Side-chain chemistry at the interface of a minibinder and a zinc ribbon protein

A surface that mixes aromatic and charged side chains poses a double problem: a binder must cover the oily groups while leaving the charges either paired or in water. The site studied here, on a zinc ribbon domain-containing protein from Micrococcales, was such a surface, formed mainly by helices and an acidic loop.

The target sequence was: MPPEDTRTNICPNCGAELKKVPGAKTKCPSCSRYIFVRTDPRINARSIVGEDHLEEVDDAIAVANGTWAARKAEKEHRARAVSALTKQFGTMPNQADVNWRTWNEDFLTAAVKRDTNTMFAASWKMVEQLGRERRYTDAVAIAARGIVMNWVDFDHEVLPAWTDSITKAIKSGISLTEARDLFVTGAAAVAVIPKYKVDVDRVWQDVVKALGT

The starting design, a 94-residue minibinder, was: MFFDIDEFDDLGDFIDFVKKDIKEIKKILSDDKVLNSLSNDEIQKIIKKLFHILAKLELVKRRQANPEELEEFIKEIKKLIRILFKVLKKRAKE

The predicted pose of the binder on its target:
């Protein structure tokens, strides 16, 4: 049975009238809360969903499509990160810190499993998050993970997007020598995978060449 | 911002964009006149976009009961990245 389309132009969070029926995630101009479009399997209907009900609907979708175990594990993973960060710092962590911690744990778990694709994806997301926070020095060791993996996997290529964090960290006040030391630390994190156990000085030479120094 | 990864409709829209981007990049690579008109910076931006998509696909894949289609997209994107790097390497020798 195809689902019925029950979407309206009424914000599910605040009740305000919208210019059009939402076709995708959008921000309500009246309340600034997000509106989501979901096909809710519990009622077999395409509907708009407010922030307060999104988790319930997404849980139902995961049950219906057989992905609940994965979703539950992800929720528990994030909950553990929240609990650990709250204990460590004494306050509720922001989403960026939770994201960073969960991705770093994903990286470490993937390394044990030798899942190099997940190691790469987690590192990419961590560098992006640190860049948005302007934490460029912290990003150097994480970027080093991706640089080494790409250097090995893509015929010794160094992608400028990965070196951007290093350039910005140097501009923010660290020396090239300090950046190298952070790079060596990050390279060690991927060296648990035999193909990534490389001559780090050789990779660093290619990085410095890409930086133009 | 990170919540976008967990949205199912957003994921479906993402996959449609991935298919479209792959098709467009293949079209560029099949036409030497178009490819030769792109600067190194433009090619590097395409490579960066592909790595971004690759990272998102890996994270989405672990939520799928049957990840085989996503694994094929990942393989295809890696192939496109290798071709684009070869273009840049060839230009650097000239």
């Amino acid at each position: 049975m195809p689902p019925e389309d029950t979407r309206t132009n009424i914000c599910p969070n605040c009740g305000a009238e919208l210019k059009k029926v939402p076709g995708a995630k959008t921000k309500c101009p009246s309340c600034s809360r997000y509106i989501f479009v979901r096909t809710d399997p519990r009622i077999n209907a395409r509907s708009i969903v407010g922030e307060d009900h999104l988790e319930e609907v997404d849980d139902a979708i995961a049950v219906a499509n057989g992905t609940w175990a994965a979703r539950k594990a992800e929720k528990e993973h994030r909950a553990r990160a929240v609990s650990a960060l709250t204990k460590q710092f004494g306050t509720m962590p922001n989403q960026a810190d939770v994201n960073w911690r969960t991705w770093n744990e994903d990286f470490l778990t993937a390394a044990v499993k030798r899942d190099t694709n997940t190691m790469f994806a987690a590192s990419w997301k961590m560098v992006e998050q640190l860049g948005r926070e302007r934490r460029y020095t912290d990003a150097v060791a994480i970027a080093a993970r991706g640089i080494v993996m790409n250097w090995v996997d893509f015929d010794h290529e160094v992608l400028p997007a990965w070196t951007d964090s290093i350039t910005k960290a140097i501009k923010s006040g660290i020396s090239l020598t300090e950046a190298r030391d952070l790079f060596v630390t990050g390279a060690a994190a991927v060296a648990v995978i035999p193909k990534y156990k490389v001559d780090v000085d050789r990779v660093w030479q290619d990085v410095v060449k890409a930086l133009g120094t | 911002m990170f919540f976008d990864i967990d949205e199912f409709d957003d994921l479906g829209d993402f996959i449609d964009f991935v298919k479209k981007d792959i098709k467009e990049i293949k079209k560029i690579l099949s036409d030497d006149k178009v490819l030769n008109s792109l600067s190194n910076d433009e090619i590097q931006k395409i490579i960066k976009k592909l790595f971004h998509i690759l990272a998102k696909l890996e994270l989405v894949k672990r939520r799928q009961a049957n990840p085989e289609e996503l694994e094929e997209f990942i393989k295809e994107i890696k192939k496109l990245i290798r071709i684009l790097f070869k273009v840049l390497k060839k230009r650097a020798k000239e």

The binder faced the site chiefly with its third and fourth helices. Each mutant was compared with the parent sequence, meaning the best design up to that point. All structures and binding changes came from a computational model of the interface, not from measurement.

L88F enlarged a leucine in the binder's fourth helix that had no steady target contact. There was reason to expect much weaker binding from this mutant. It could not be placed on the target with confidence, leaving the cause uncertain, although the ring may have crowded neighboring side chains.

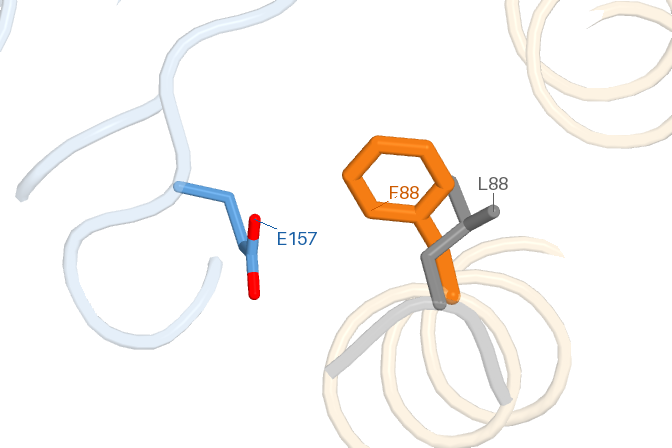
L88F overlaid on the parent's pose near target E157, with the old side chain gray, the new one orange and target residues blue, as in all close-ups. Dashes in these pictures mark polar contacts in a single prediction; the discussion ignores those that don't recur across predictions.

F85A removed a ring on the same helix that lay against target F154, E157 and L159. Relative to the parent sequence, predicted binding was weaker. Alanine only grazed E157 and L159, and the binder's F51 shifted away from target N150 and F154. A methyl group was probably too small to cover this patch.

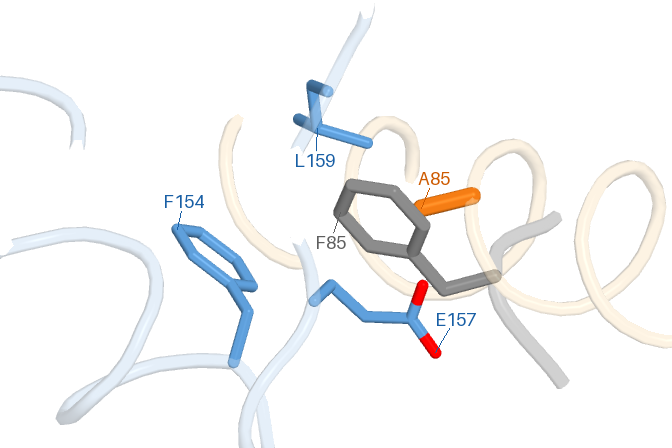
F85A with target F154, E157 and L159.

F85I replaced that same ring with a branched aliphatic side chain. The computed verdict was neutral, so phenylalanine stayed. Isoleucine kept all three target partners, suggesting that the position needed nonpolar bulk more than aromaticity.

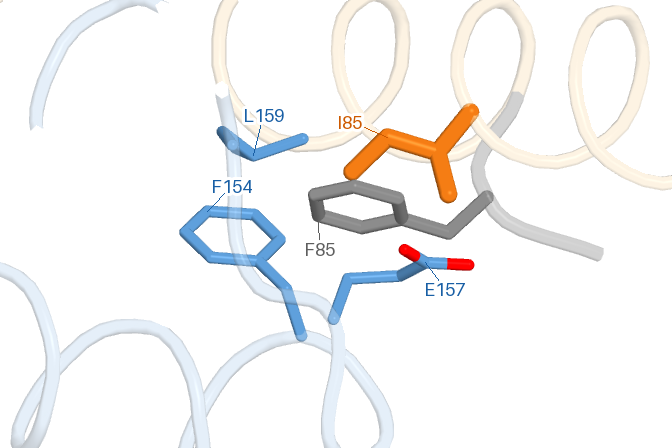
F85I with target F154, E157 and L159.

D4E lengthened an acidic residue in the binder's N-terminal loop that had no regular partner on the target. In this binder, the mutation was not predicted to alter binding appreciably. Glutamate preserved the charge and likewise found no partner.

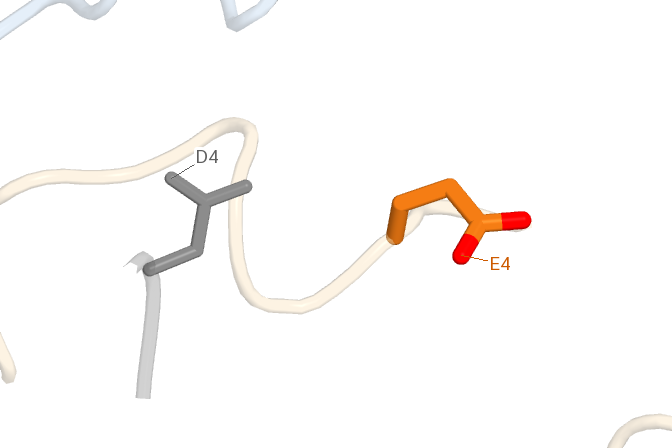
D4E, with the parent overlaid on the mutant's pose and no target residue close enough to draw.

D4P+R62Q changed that loop residue together with a third-helix arginine that formed a salt bridge with target D106. The pair had a neutral influence on modelled binding and was not retained. P4 made no steady contact, while Q62 hydrogen-bonded to D106. The pose shifted, costing binder K48 and H52 their packing on target W124, but binder R63 took up a salt bridge with D106, which may have compensated.

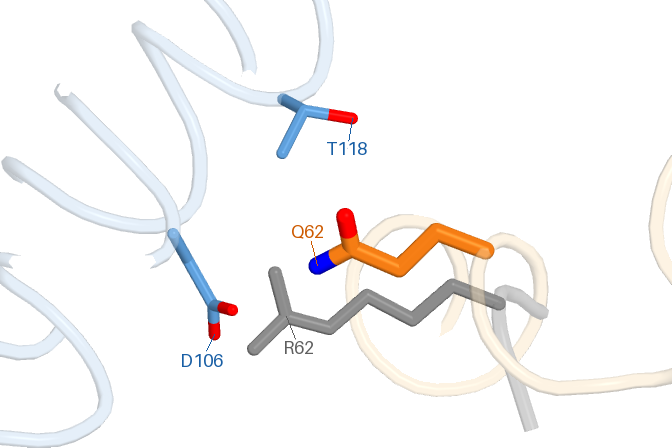
R62Q with target D106 and T118, the parent overlaid on the mutant's pose.

L59V shortened a third-helix residue that rested on target A121 and K125. Binding was expected to be neither stronger nor weaker. Valine no longer reached the target reliably, which suggested that the leucine's contacts contributed little.

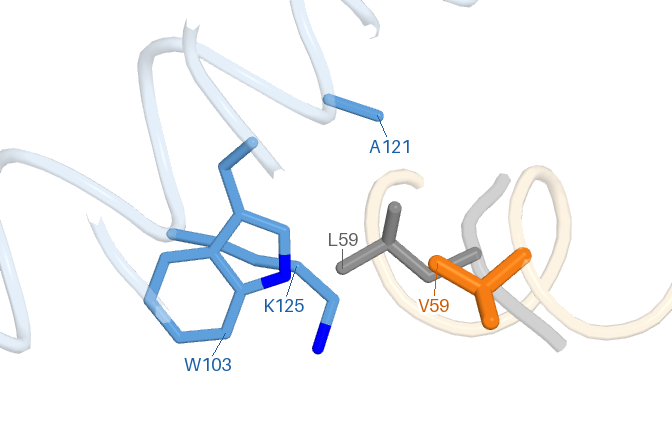
L59V with target W103, A121 and K125.

K89W replaced a fourth-helix lysine that formed salt bridges with target D155 and E157 and a hydrogen bond to the D155 backbone. Against the parent sequence, predicted binding was far weaker. No reliable pose emerged, but a bulky, uncharged indole was plausibly a poor substitute for a flexible cation beside an acidic loop.

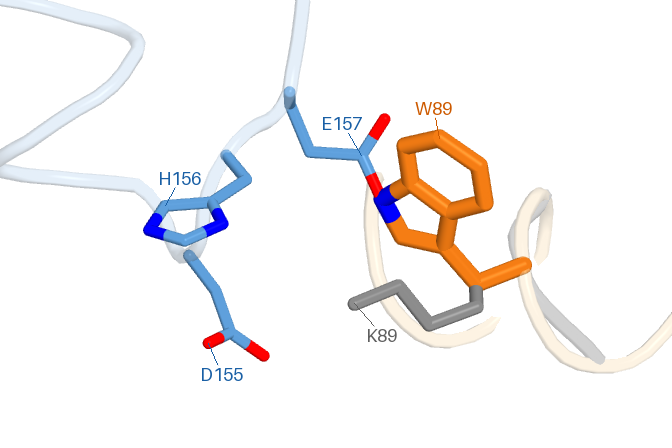
K89W overlaid on the parent's pose, with target D155, H156 and E157.

D6H removed a negative charge from the binder's N-terminal loop, at a position without lasting target contact. The modelled verdict was neutral. Histidine also stayed unengaged, so there was apparently little to gain or lose.

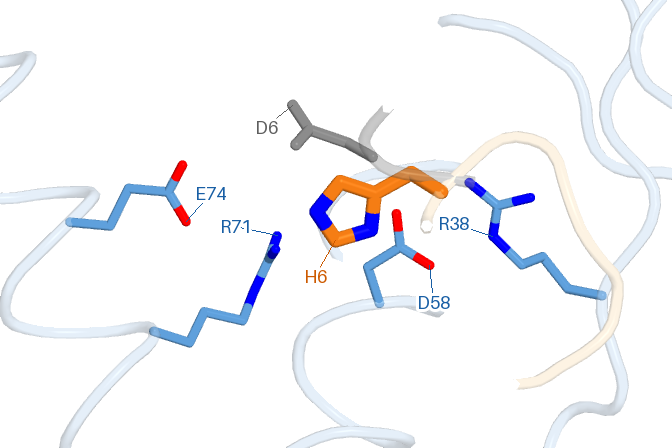
D6H with target R38, D58, R71 and E74.

F51K+F85Q made two binder phenylalanines polar. F51, on the third helix, had nestled among target F120, W124, N150, F154 and L159, and F85 had covered F154, E157 and L159. Together the mutations were predicted to reduce binding sharply. The mutant had no dependable pose. Loss of hydrophobic packing was the likely cause, though the two effects could not be separated.

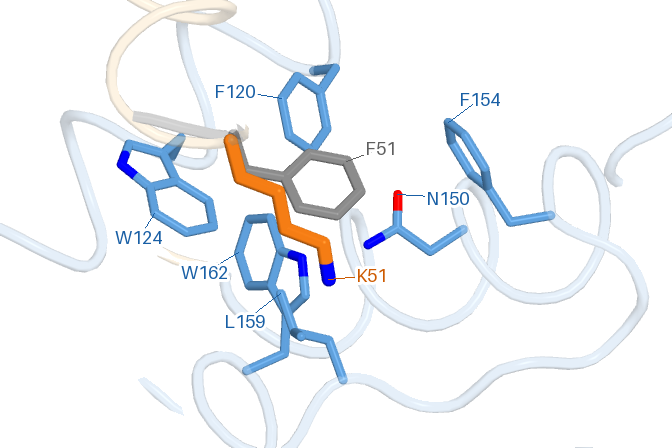
F51K overlaid on the parent's pose, with target F120, W124, N150, F154, L159 and W162.

R82V replaced a fourth-helix arginine that lay against target F154 and hydrogen-bonded to the backbone of D153. This change strongly disfavored binding in the model. Valine still touched F154 but could not make the hydrogen bond, and binder K89 lost its links to target E157 and the D155 backbone. The arginine may have steadied a wider polar network along this loop.

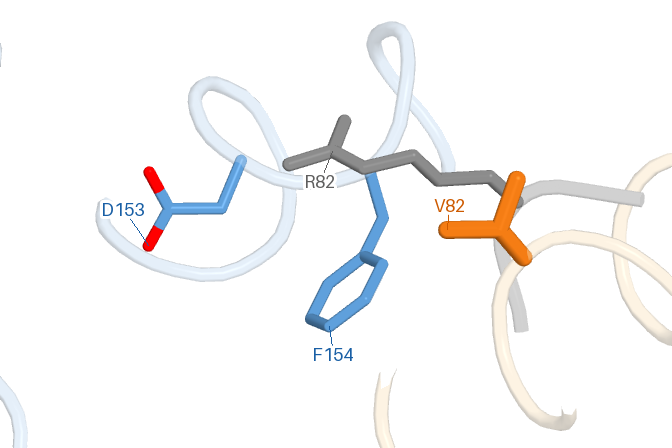
R82V with target D153 and F154.

H52Y enlarged a third-helix histidine that touched target W124 and E128 and hydrogen-bonded to the latter. There was reason to expect weaker binding. Tyrosine kept only the W124 contact, perhaps because its larger, uncharged ring fitted poorly beside the carboxylate of E128.

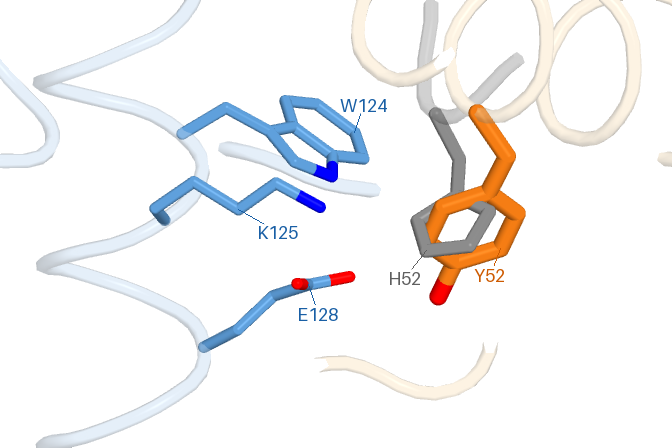
H52Y with target W124, K125 and E128.

R63F replaced a third-helix arginine that packed and formed a salt bridge with target E74 but also lay near the positively charged target R71. Compared with the parent sequence, computed binding was stronger, and R63F was carried forward. Phenylalanine kept the packing against E74. Relief of charge repulsion, together with a nonpolar face against the target helix, probably outweighed the lost ion pair.

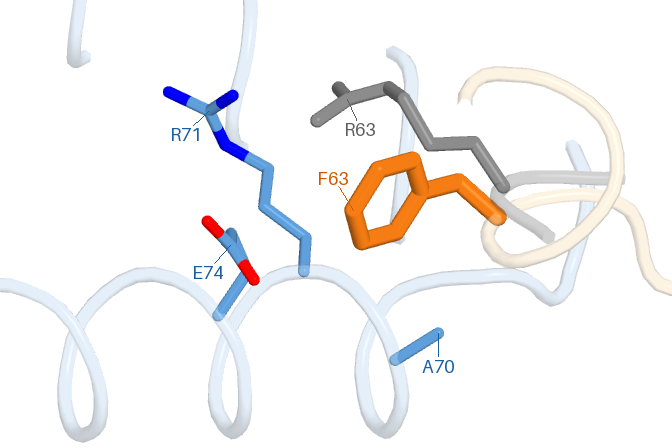
R63F with target A70, R71 and E74.

R62Q was then made alone in the new parent, where the arginine bridged both E74 and D106 of the target. The predicted verdict was strongly unfavorable. Glutamine merely brushed target T118, the pose shifted, and binder E58 lost its packing on target A121. The contrast with D4P+R62Q suggested that this acidic region needed a cation, which position 63 could no longer supply, although the mutants also differed at position 4.

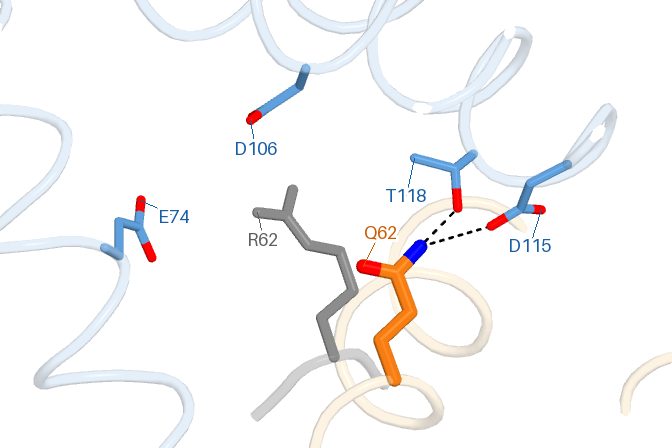
R62Q with target E74, D106, D115 and T118.

A92R introduced a long, basic side chain near the end of the binder's fourth helix, where alanine had made no steady contact. The mutation was predicted to boost binding and joined R63F in the parent sequence. R92 formed a salt bridge with target E157, presumably through its added reach and complementary charge. The gain came despite the loss of two polar links, from binder E58 to target N117 and from binder R62 to target E74.

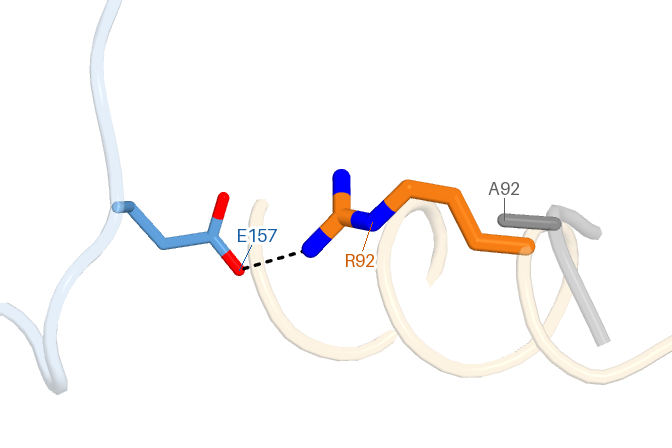
A92R with target E157.

F51W enlarged the binder ring seated among target F120, W124, N150, F154 and L159. In the model, this markedly disfavored binding. Tryptophan kept the other partners but lost W124, and binder D9 lost contact with target K25. The pocket seemed to select for shape as well as hydrophobicity.

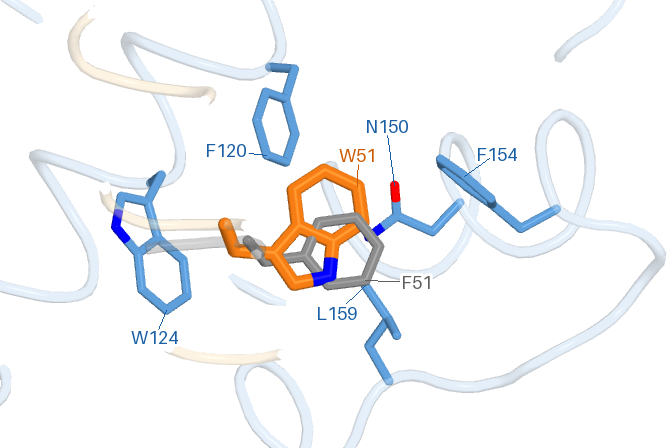
F51W with target F120, W124, N150, F154 and L159.

D9S shortened and neutralized a binder loop residue that touched target K25 and F36. Binding was expected to remain about the same, and aspartate was kept. S9 instead made a backbone hydrogen bond to target R38, and binder E58 regained its bond to target N117, so gains and losses may have balanced.

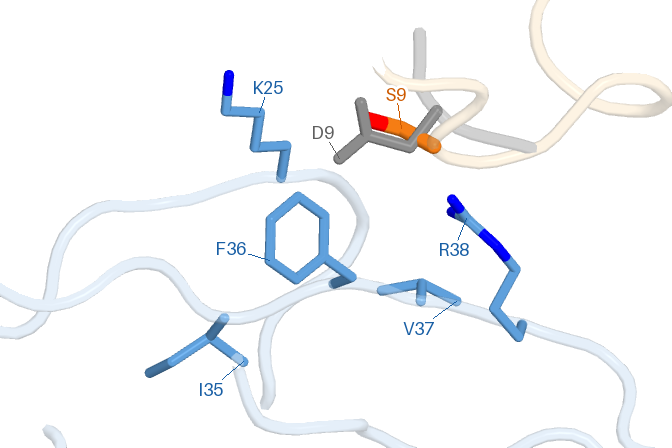
D9S with target K25, I35, F36, V37 and R38.

D10N+H52K combined a loop mutation with one in the third helix. In this parent, binder D10 formed a salt bridge with target R46, while H52 packed on target W124 and hydrogen-bonded to both W124 and E128. Predicted binding was stronger than the parent's, and both mutations were kept. N10 only skimmed target R38, and K52 retained just the W124 packing. The pose shifted, bringing binder F63 onto target A73 and H77, which may explain the gain, though neither mutation could be credited alone. Since both K52 and Y52 lacked the E128 hydrogen bond, its loss was unlikely to be the whole explanation for H52Y.

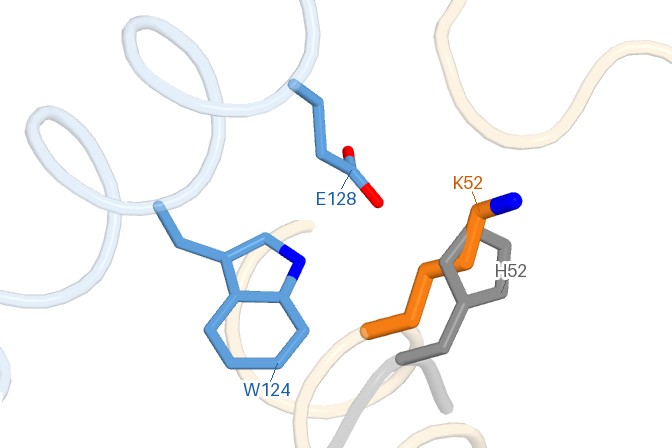
H52K with target W124 and E128.

F85R put a positive charge in place of the binder ring covering target F154, E157 and L159. The computed verdict was strongly unfavorable, and no trustworthy pose was found. Although E157 offered a possible partner, the result agreed with the earlier indication that this position needed a sizable nonpolar group.

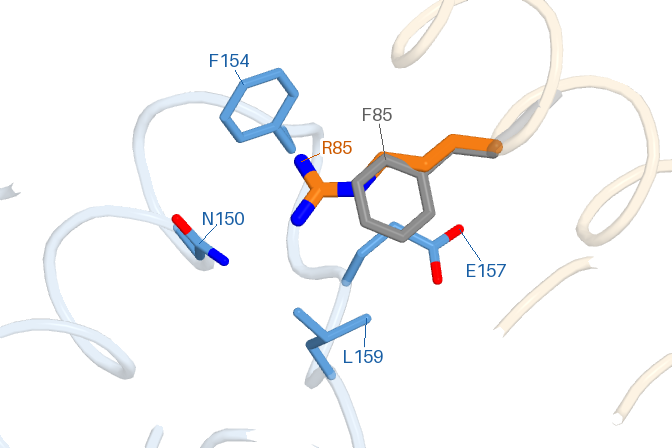
F85R overlaid on the parent's pose, with target N150, F154, E157 and L159.

The best design overall was D10N+H52K+R63F+A92R. It had a confidently modelled interface and was predicted to bind far better than the starting design.

Its sequence was: MFFDIDEFDNLGDFIDFVKKDIKEIKKILSDDKVLNSLSNDEIQKIIKKLFKILAKLELVKRFQANPEELEEFIKEIKKLIRILFKVLKKRRKE

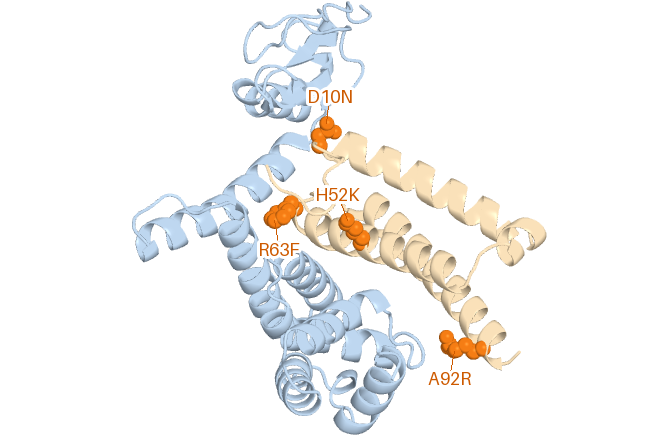
The whole final complex, with the target pale blue, the binder pale orange and the side chains that differ from the start as orange spheres.

Taken together, the predictions favored a closely fitted hydrophobic center. Binder position 51 was best served by phenylalanine against target F120, W124, F154 and L159, while position 85 accepted phenylalanine or isoleucine. Around this center they favored long, basic side chains: binder R82 at the backbone of target D153, K89 at D155, R92 at E157 and R62 at D106. Position 63 did better with phenylalanine, which came to rest on target A70, A73, E74 and H77. Lysine at 52, against target W124, was supported only in combination with D10N. Binder positions 4, 6, 9 and 59 tolerated the mutations tried.

The predictions argued against shrinking or charging position 85, making both central phenylalanines polar, and introducing larger rings at 51, 52 or 88. They also discouraged removing the cations at 82 and 89, or the one at 62 once its neighbor was uncharged, and placing a positive charge at 63, close to target R71.